User: The target is an N-terminal domain-containing protein, possibly just one domain of it.

Target sequence: METQTTEHKELTKREELRELSKIAKMFQNTSCAEMTINEILIEHFYKSEEHKEFKTLHDWNKEGFKVNKGEKAFLIWGKPKKNQKNENPDKQEPEDETEFYPICFLFSNAQVTKK

Starting nanobody, numbered sequentially rather than by an antibody scheme: QVQLVESGGGLVQAGGSLRLSCAASGFSVSDYYMGWYRQAPGKQRELVAAITIGGDTAYADFVKGRFTISRGNAKNTVYLQMNSLSVEDTAVYYCATNIFSDGDTYKLLYWGQGTQVTVSS

The two are predicted to dock like this:
């Protein structure tokens, strides 16, 4: 009888985004030096034949679309809050675990329906 | 029901080559990010190579052009071609994918067994 050897680790949304960001950093250091972490996440992890355009719920609503029930958001880093020191105004993602950035939730063109 | 099985490891002389395979079941390897990791005794598990849904690849700095990750969709398998191996490449190699669950939690899926690569000088 074969023993189950496959392992998994349950992650919070922030933990998952941090893990994906470590991988995106490897891309940034090799083939994607001109891209931010958020751009790499969208272009290399989230984009597919089905998912091509990503916007917040708010932005989809402004364009006359609603997000379908039960759809799971794609995660990127948001802008830091006012109570956090911003040492680089062009920075769009945290550099280490001590920095706090809010999570921004995106939905793709495949997850929305026109009103 | 998701399973990943690594194979292709073994003992090889420095300068030699090995091709690792990661056979997947329960999902299509073309629909998810896939990565190869390694762990040497007493060290942290580290990312070696990754391939995205779109087929773009990335490698850790220590790879230095020696390894190539690829995807064989017909066999639902991910490969790691390793050339110019050195003693420092000795480790257990694992493949992994990121499979989302329902609700508020997310999963990073590893195979616990891995495949041993041993490079002799």

Reply: All the structures and outcomes here are computed predictions, untested by experiment.

User: What do F100Y and L108Y do in the binder's CDR3?

Reply: Phe100 rests on target Lys72, while Leu108 only grazes target residues 7 to 9 and Leu11. The pair is predicted to strengthen binding and becomes the template for further swaps. The pose shifts, with Tyr100 still on Lys72 and Tyr108 against target His8 and Glu10. The ring at 108 may cover that strand better, though neither swap is isolated.

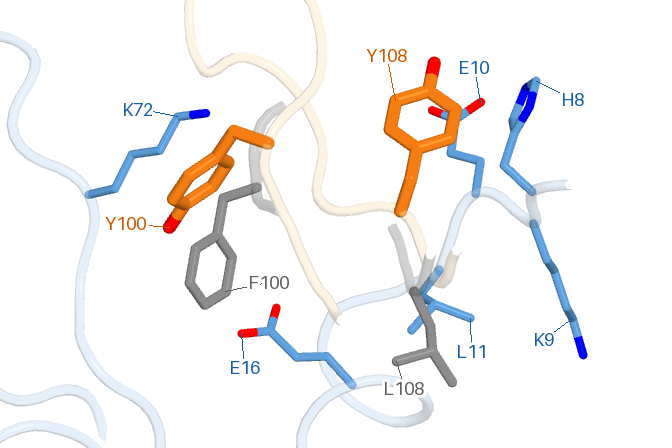
L108Y and F100Y near target His8, Glu10 and Lys72, with old side chains gray, new ones orange and target residues blue. Only one of the repeated predictions is pictured each time, with dashes for its possible hydrogen bonds; the text follows the consensus of the predictions, so the two can differ.

User: What about A58I with Y108S?

Reply: Ala58, in CDR2, touches target Met26 and Phe27, and Tyr108 covers target His8 and Glu10. This candidate scores below the template. In a shifted pose, Ile58 meets target Phe27 and Thr30, and Ser108 meets target Glu16. Binder Tyr33 loses target Leu20 and Ile23, so poorer hydrophobic packing may contribute.

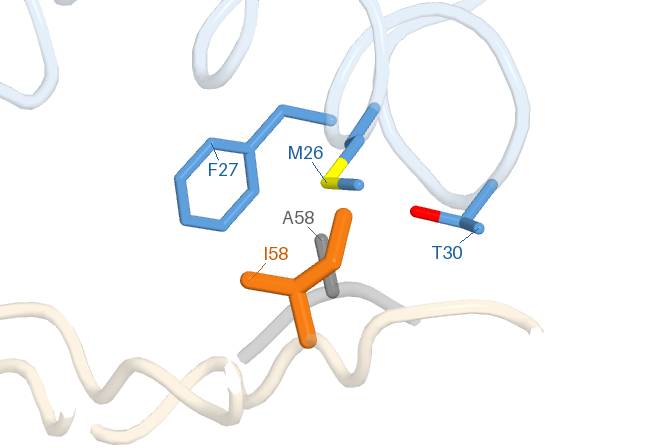
A58I beside target Met26, Phe27 and Thr30.

User: And A58V with N98I?

Reply: Ala58 sits on target Met26 and Phe27, while Asn98 in CDR3 hardly reaches target Leu11 and Glu16. These swaps are predicted to boost binding, and both are kept. Val58 retains alanine's partners, and Ile98 lies against target Leu11 and Glu19. Either swap could help by burying more nonpolar surface.

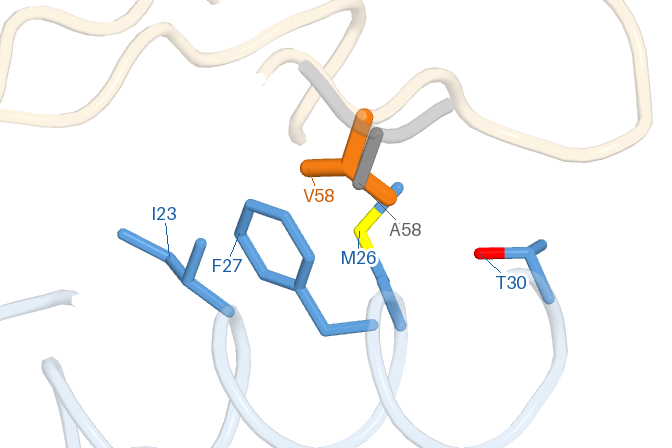
A58V with target Ile23, Met26 and Phe27.

User: How do D56S and D104Y fare?

Reply: Asp56 in CDR2 contacts target Phe27 and hydrogen-bonds to target His44. Asp104 in CDR3 has a backbone hydrogen bond with target Lys72. The candidate is predicted to bind more weakly and is dropped. Ser56 keeps only Phe27, and Tyr104 merely brushes Lys72. Losing those hydrogen bonds is a plausible cause.

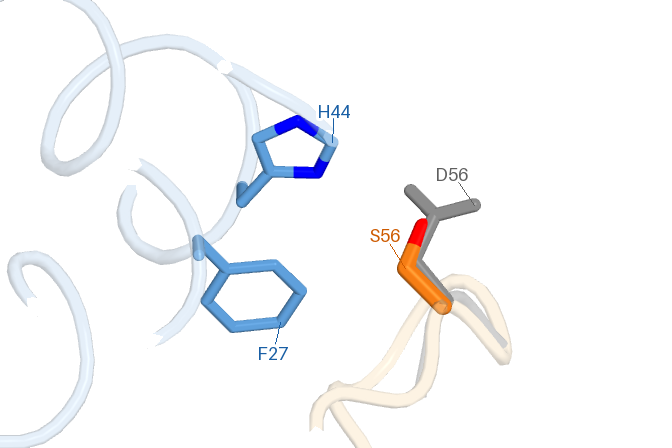
D56S next to target Phe27 and His44.

User: What happens with V58F and T105W?

Reply: Val58 lies on target Met26 and Phe27, and Thr105 in CDR3 skims target Lys13 and Lys72. The pair is predicted to diminish binding, so the template stands. Phe58 trades Met26 for target His44, while Trp105 gains a backbone hydrogen bond to Lys13. The ring at 58 may fit poorly, but tryptophan could also be responsible.

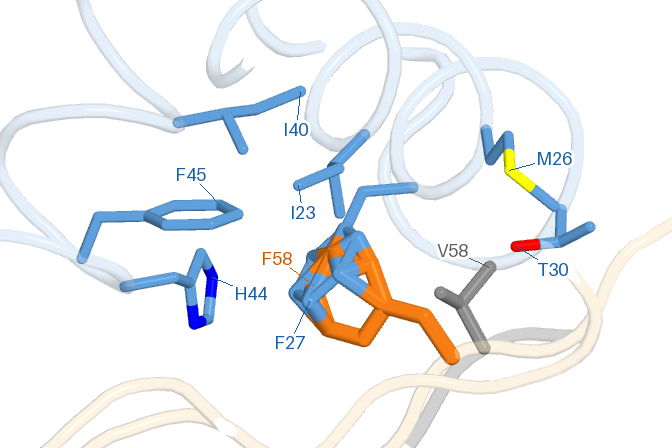
V58F among target Met26, Phe27, His44 and Phe45.

User: What does K107R do alone?

Reply: Lys107 in CDR3 pairs its backbone with target Leu11 and forms a salt bridge with target Glu16. The swap is predicted to strengthen binding and joins the template. Arg107 keeps both interactions and also presses against target Leu11 and Lys13, while binder Tyr100 gains a hydrogen bond to Glu16. Arginine's longer reach and broad charged tip probably add enough contact to outweigh the like charge of Lys13.

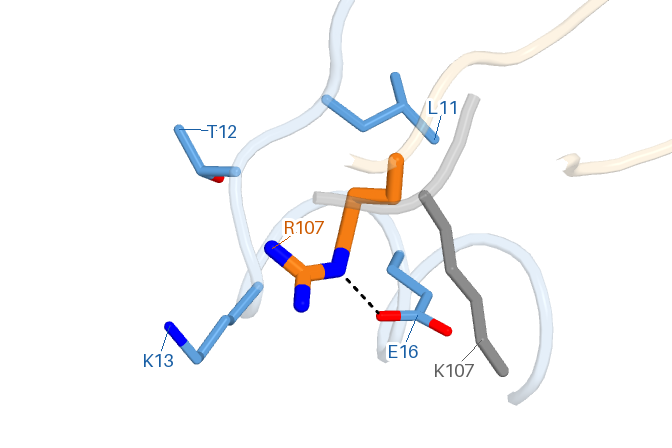
K107R with target Leu11, Lys13 and Glu16.

User: And T52S in CDR2?

Reply: Thr52 touches target Phe27 and His44, and hydrogen-bonds to the latter's backbone. Serine scores below the template, so threonine stays. Ser52 makes only faint contact with His44. Both side chains have a hydroxyl, so threonine's extra methyl group likely supplies packing and helps orient that bond.

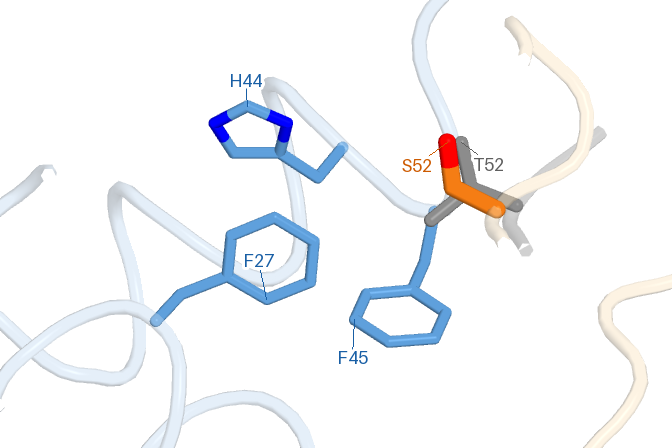
T52S near target Phe27, His44 and Phe45.

User: What comes of Y100L with Y110R?

Reply: Tyr100 hydrogen-bonds to target Glu16, and Tyr110, also in CDR3, rests on target Thr6 and His8. The pair is predicted to weaken binding greatly and is discarded. The pose moves, leaving Leu100 grazing target Phe74 and Arg110 without a steady partner. Leucine's side chain cannot replace that hydrogen bond, which may explain part of the loss.

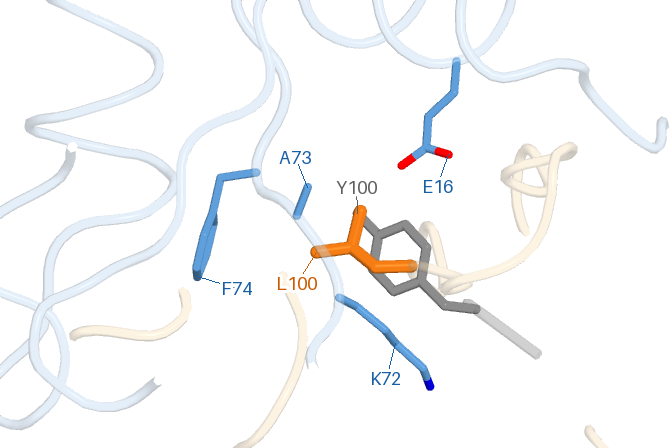
Y100L near target Glu16, Lys72 and Phe74, with the old binder laid onto the new pose.

User: How about V58I and R107Y?

Reply: Val58 contacts target Met26 and Phe27, while Arg107 engages target Leu11, Lys13 and Glu16. This candidate scores far below the template. Its placement on the target is too uncertain to give new contacts. Removing the positive charge beside Glu16 is one possible cause, and extra bulk at 58 is another.

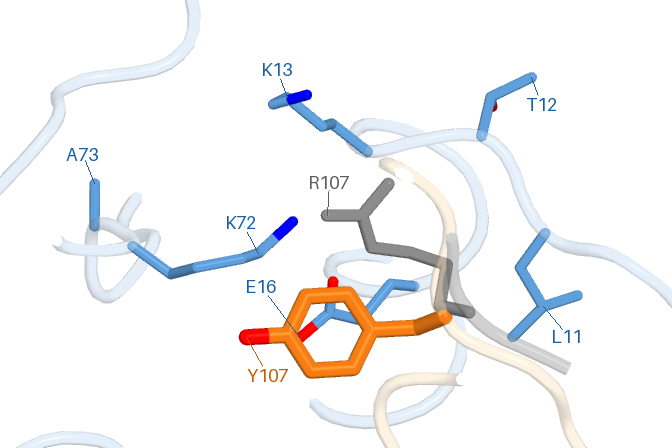
R107Y with target Leu11, Lys13, Glu16 and Lys72.

User: What about R107D with L109K?

Reply: Arg107 forms its salt bridge with target Glu16. Leu109 in CDR3 pairs its backbone with target Lys9 and touches target Leu11. The candidate is predicted to bind much more weakly and is set aside. New salt bridges join Asp107 to target Lys72 and Lys109 to target Glu19, but Asp107 also puts a negative charge beside Glu16. That repulsion may outweigh the gains.

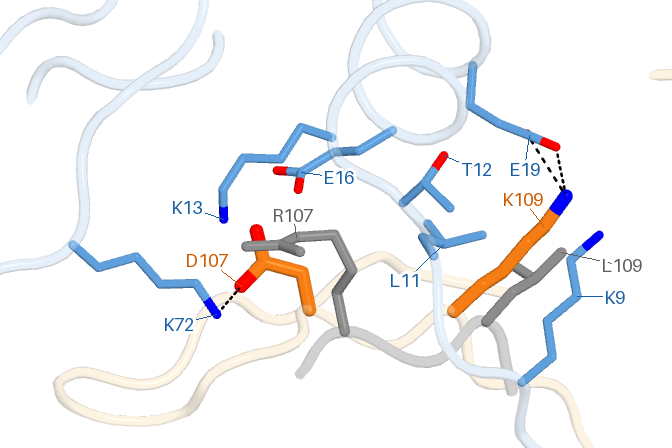
R107D and L109K near target Glu16, Glu19 and Lys72.

User: And L109F with Y110N?

Reply: Leu109 lies along target Lys9 and Leu11, and Tyr110 covers target Thr6 and His8. Predicted binding is about unchanged, and the template stays. Phe109 adds contact with target Glu19, while Asn110 scarcely reaches the target. A gain may offset a loss, or neither side chain may matter much.

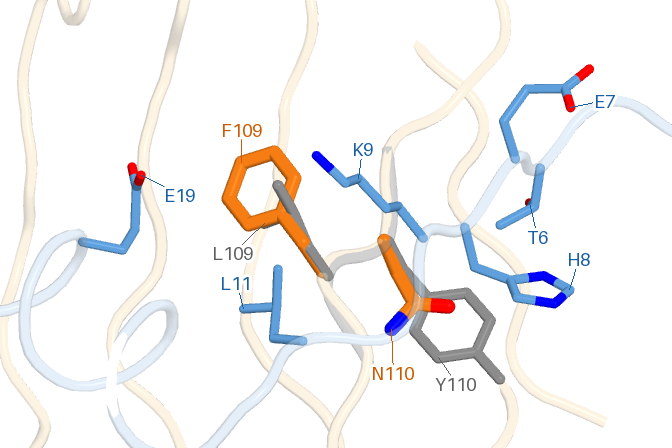
L109F and Y110N beside target Thr6, His8, Leu11 and Glu19.

User: What do T52Y and R107H do?

Reply: Thr52 sits against target Phe27 and His44, and Arg107 against target Leu11, Lys13 and Glu16. The pair is predicted to diminish binding sharply and is not kept. No reliable pose emerges to explain why. Tyrosine may be too large at 52, and the shorter, mostly neutral histidine would be a poor salt-bridge partner.

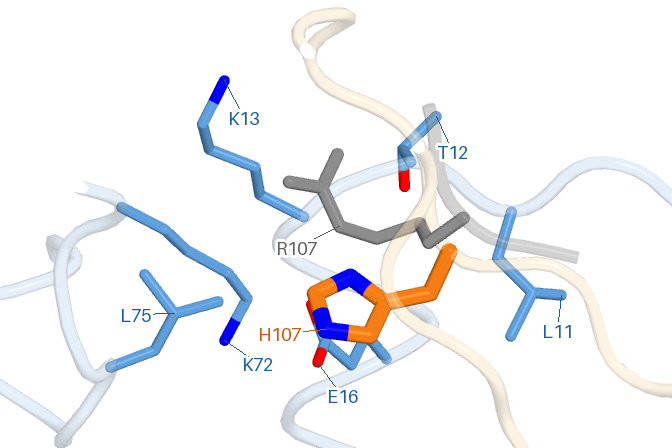
R107H near target Leu11, Lys13 and Glu16, with the variant laid onto the earlier design's pose.

User: How does R107S with Y108K compare?

Reply: Arg107 pairs its charge with target Glu16, and Tyr108 spans target His8, Lys9 and Glu10. The candidate scores below the template. Ser107 keeps the backbone bond to target Leu11 but offers Glu16 a hydrogen bond in place of the salt bridge. Lys108 no longer touches Lys9. Either the lost charge pair or the lost ring could account for it.

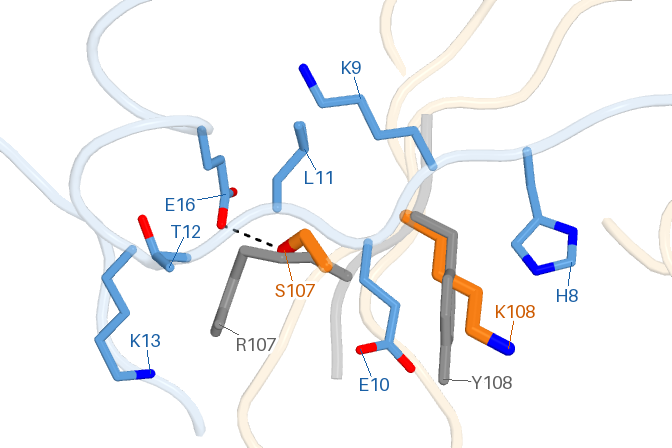
R107S and Y108K along target His8, Lys9, Glu10 and Glu16.

User: What about Y59W and L109Y?

Reply: Tyr59 in CDR2 just brushes target Met26 and Thr30, while Leu109 meets target Lys9 and Leu11. The candidate scores about level with the template, and neither swap is adopted. Trp59 stays peripheral, and Tyr109 adds contact with target Glu19. The backbone bond from 109 to Lys9 survives and may matter more than the side chain.

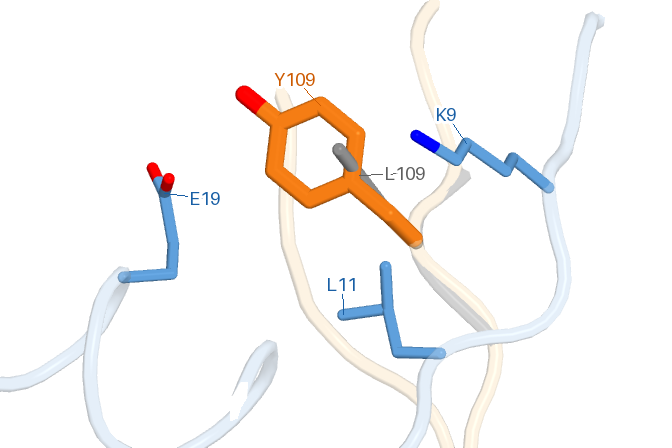
L109Y with target Lys9, Leu11 and Glu19.

User: And Y106T with R107Y?

Reply: Tyr106 in CDR3 now only skims target Glu10, while Arg107 engages target Leu11, Lys13 and Glu16. The swaps are predicted to weaken binding greatly and are dropped. Thr106 settles against Glu10, and Tyr107 keeps the backbone bond but touches Glu16 without a salt bridge. Binder Tyr100 loses its hold on Glu16 too, suggesting that disruption around this glutamate is costly.

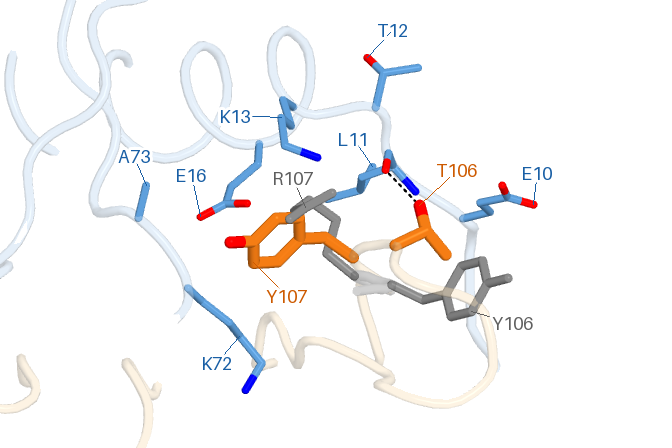
R107Y and Y106T near target Glu10, Leu11 and Glu16.

User: What does L109K do by itself?

Reply: Leu109 has its backbone bond to target Lys9 and leans on target Leu11. Predicted binding hardly changes, so leucine remains. Lys109 keeps both contacts and adds a salt bridge to target Glu19, perhaps one that only repays the cost of shedding water. This points to R107D as the damaging swap in the earlier pairing with L109K.

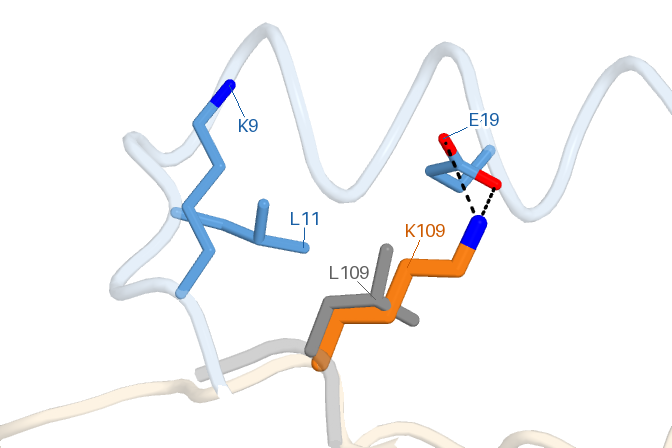
L109K beside target Lys9, Leu11 and Glu19.

User: And Y59R?

Reply: Tyr59 has only glancing contact with target Met26 and Thr30. The candidate scores about the same as the template, which is retained. Arg59 is just as loosely engaged, so this side chain probably contributes little.

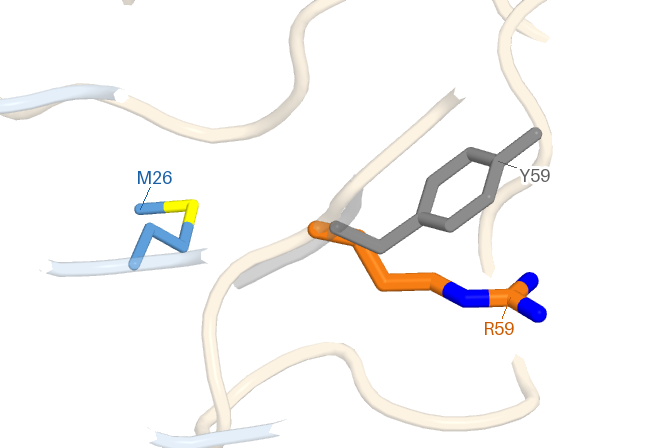
Y59R near target Met26.

User: What happens with V58A and Y106K?

Reply: Val58 rests on target Met26 and Phe27, and Tyr106 grazes target Glu10. The candidate is predicted to bind more tightly and becomes the template. Ala58 and Lys106 make much the same contacts as before, which leaves the gain without a direct explanation. Elsewhere, target Glu19 gains a hydrogen bond from binder Tyr37 and contact with binder Ile98, so subtle resettling may contribute.

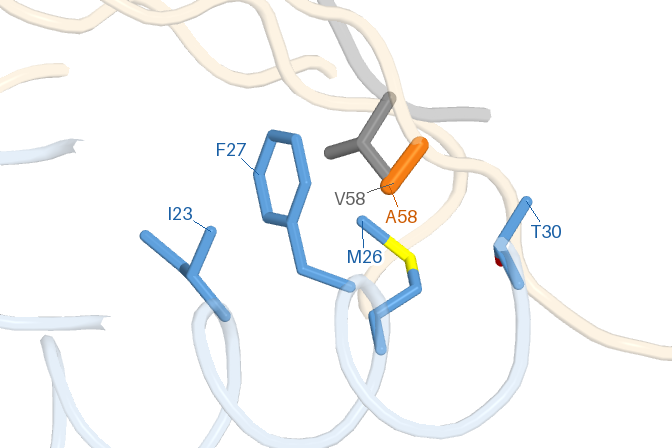
V58A beside target Ile23, Met26 and Phe27.

User: Which design comes out best overall?

Reply: This latest template, which scores far above the start and has a confidently predicted interface. It carries N98I, F100Y, Y106K, K107R and L108Y, with position 58 back at alanine.

Final sequence: QVQLVESGGGLVQAGGSLRLSCAASGFSVSDYYMGWYRQAPGKQRELVAAITIGGDTAYADFVKGRFTISRGNAKNTVYLQMNSLSVEDTAVYYCATIIYSDGDTKRYLYWGQGTQVTVSS

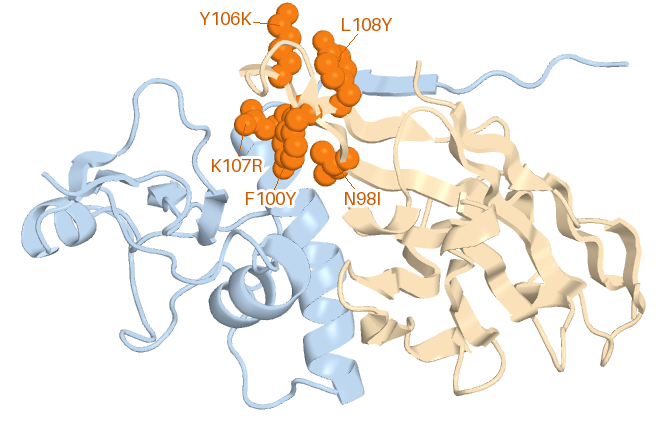
The whole final complex, with the target pale blue, the binder pale orange and side chains that differ from the start as orange spheres.

User: What does this target want from a binder?

Reply: The predictions favor a binder that runs alongside the target's strand, with the backbones of binder residues 107, 109 and 111 bonded to target Leu11, Lys9 and Glu7. The clearest side-chain preference is arginine at 107, facing target Glu16. Around it, they favor tyrosine at 100 to hydrogen-bond to the same glutamate, nonpolar isoleucine at 98 against Leu11, and a tyrosine ring at 108 across the strand. Those choices, like lysine at 106, rest on paired swaps.

Against the target's helical patch of Met26, Phe27 and His44, they favor compact CDR2 residues: threonine at 52 and, less certainly, aspartate at 56 and alanine or valine at 58. Binder Tyr33 covers the neighboring hydrophobic target residues Leu20, Ile23 and Phe45, though no swap tests it.

Binder positions 59 and 109 appear tolerant, with no evident reward for extra contact at 109. The predictions argue against trimming Thr52 to serine, against combinations that put isoleucine or phenylalanine at 58, and above all against giving up the positive charge at 107, especially for an acidic side chain beside target Glu16.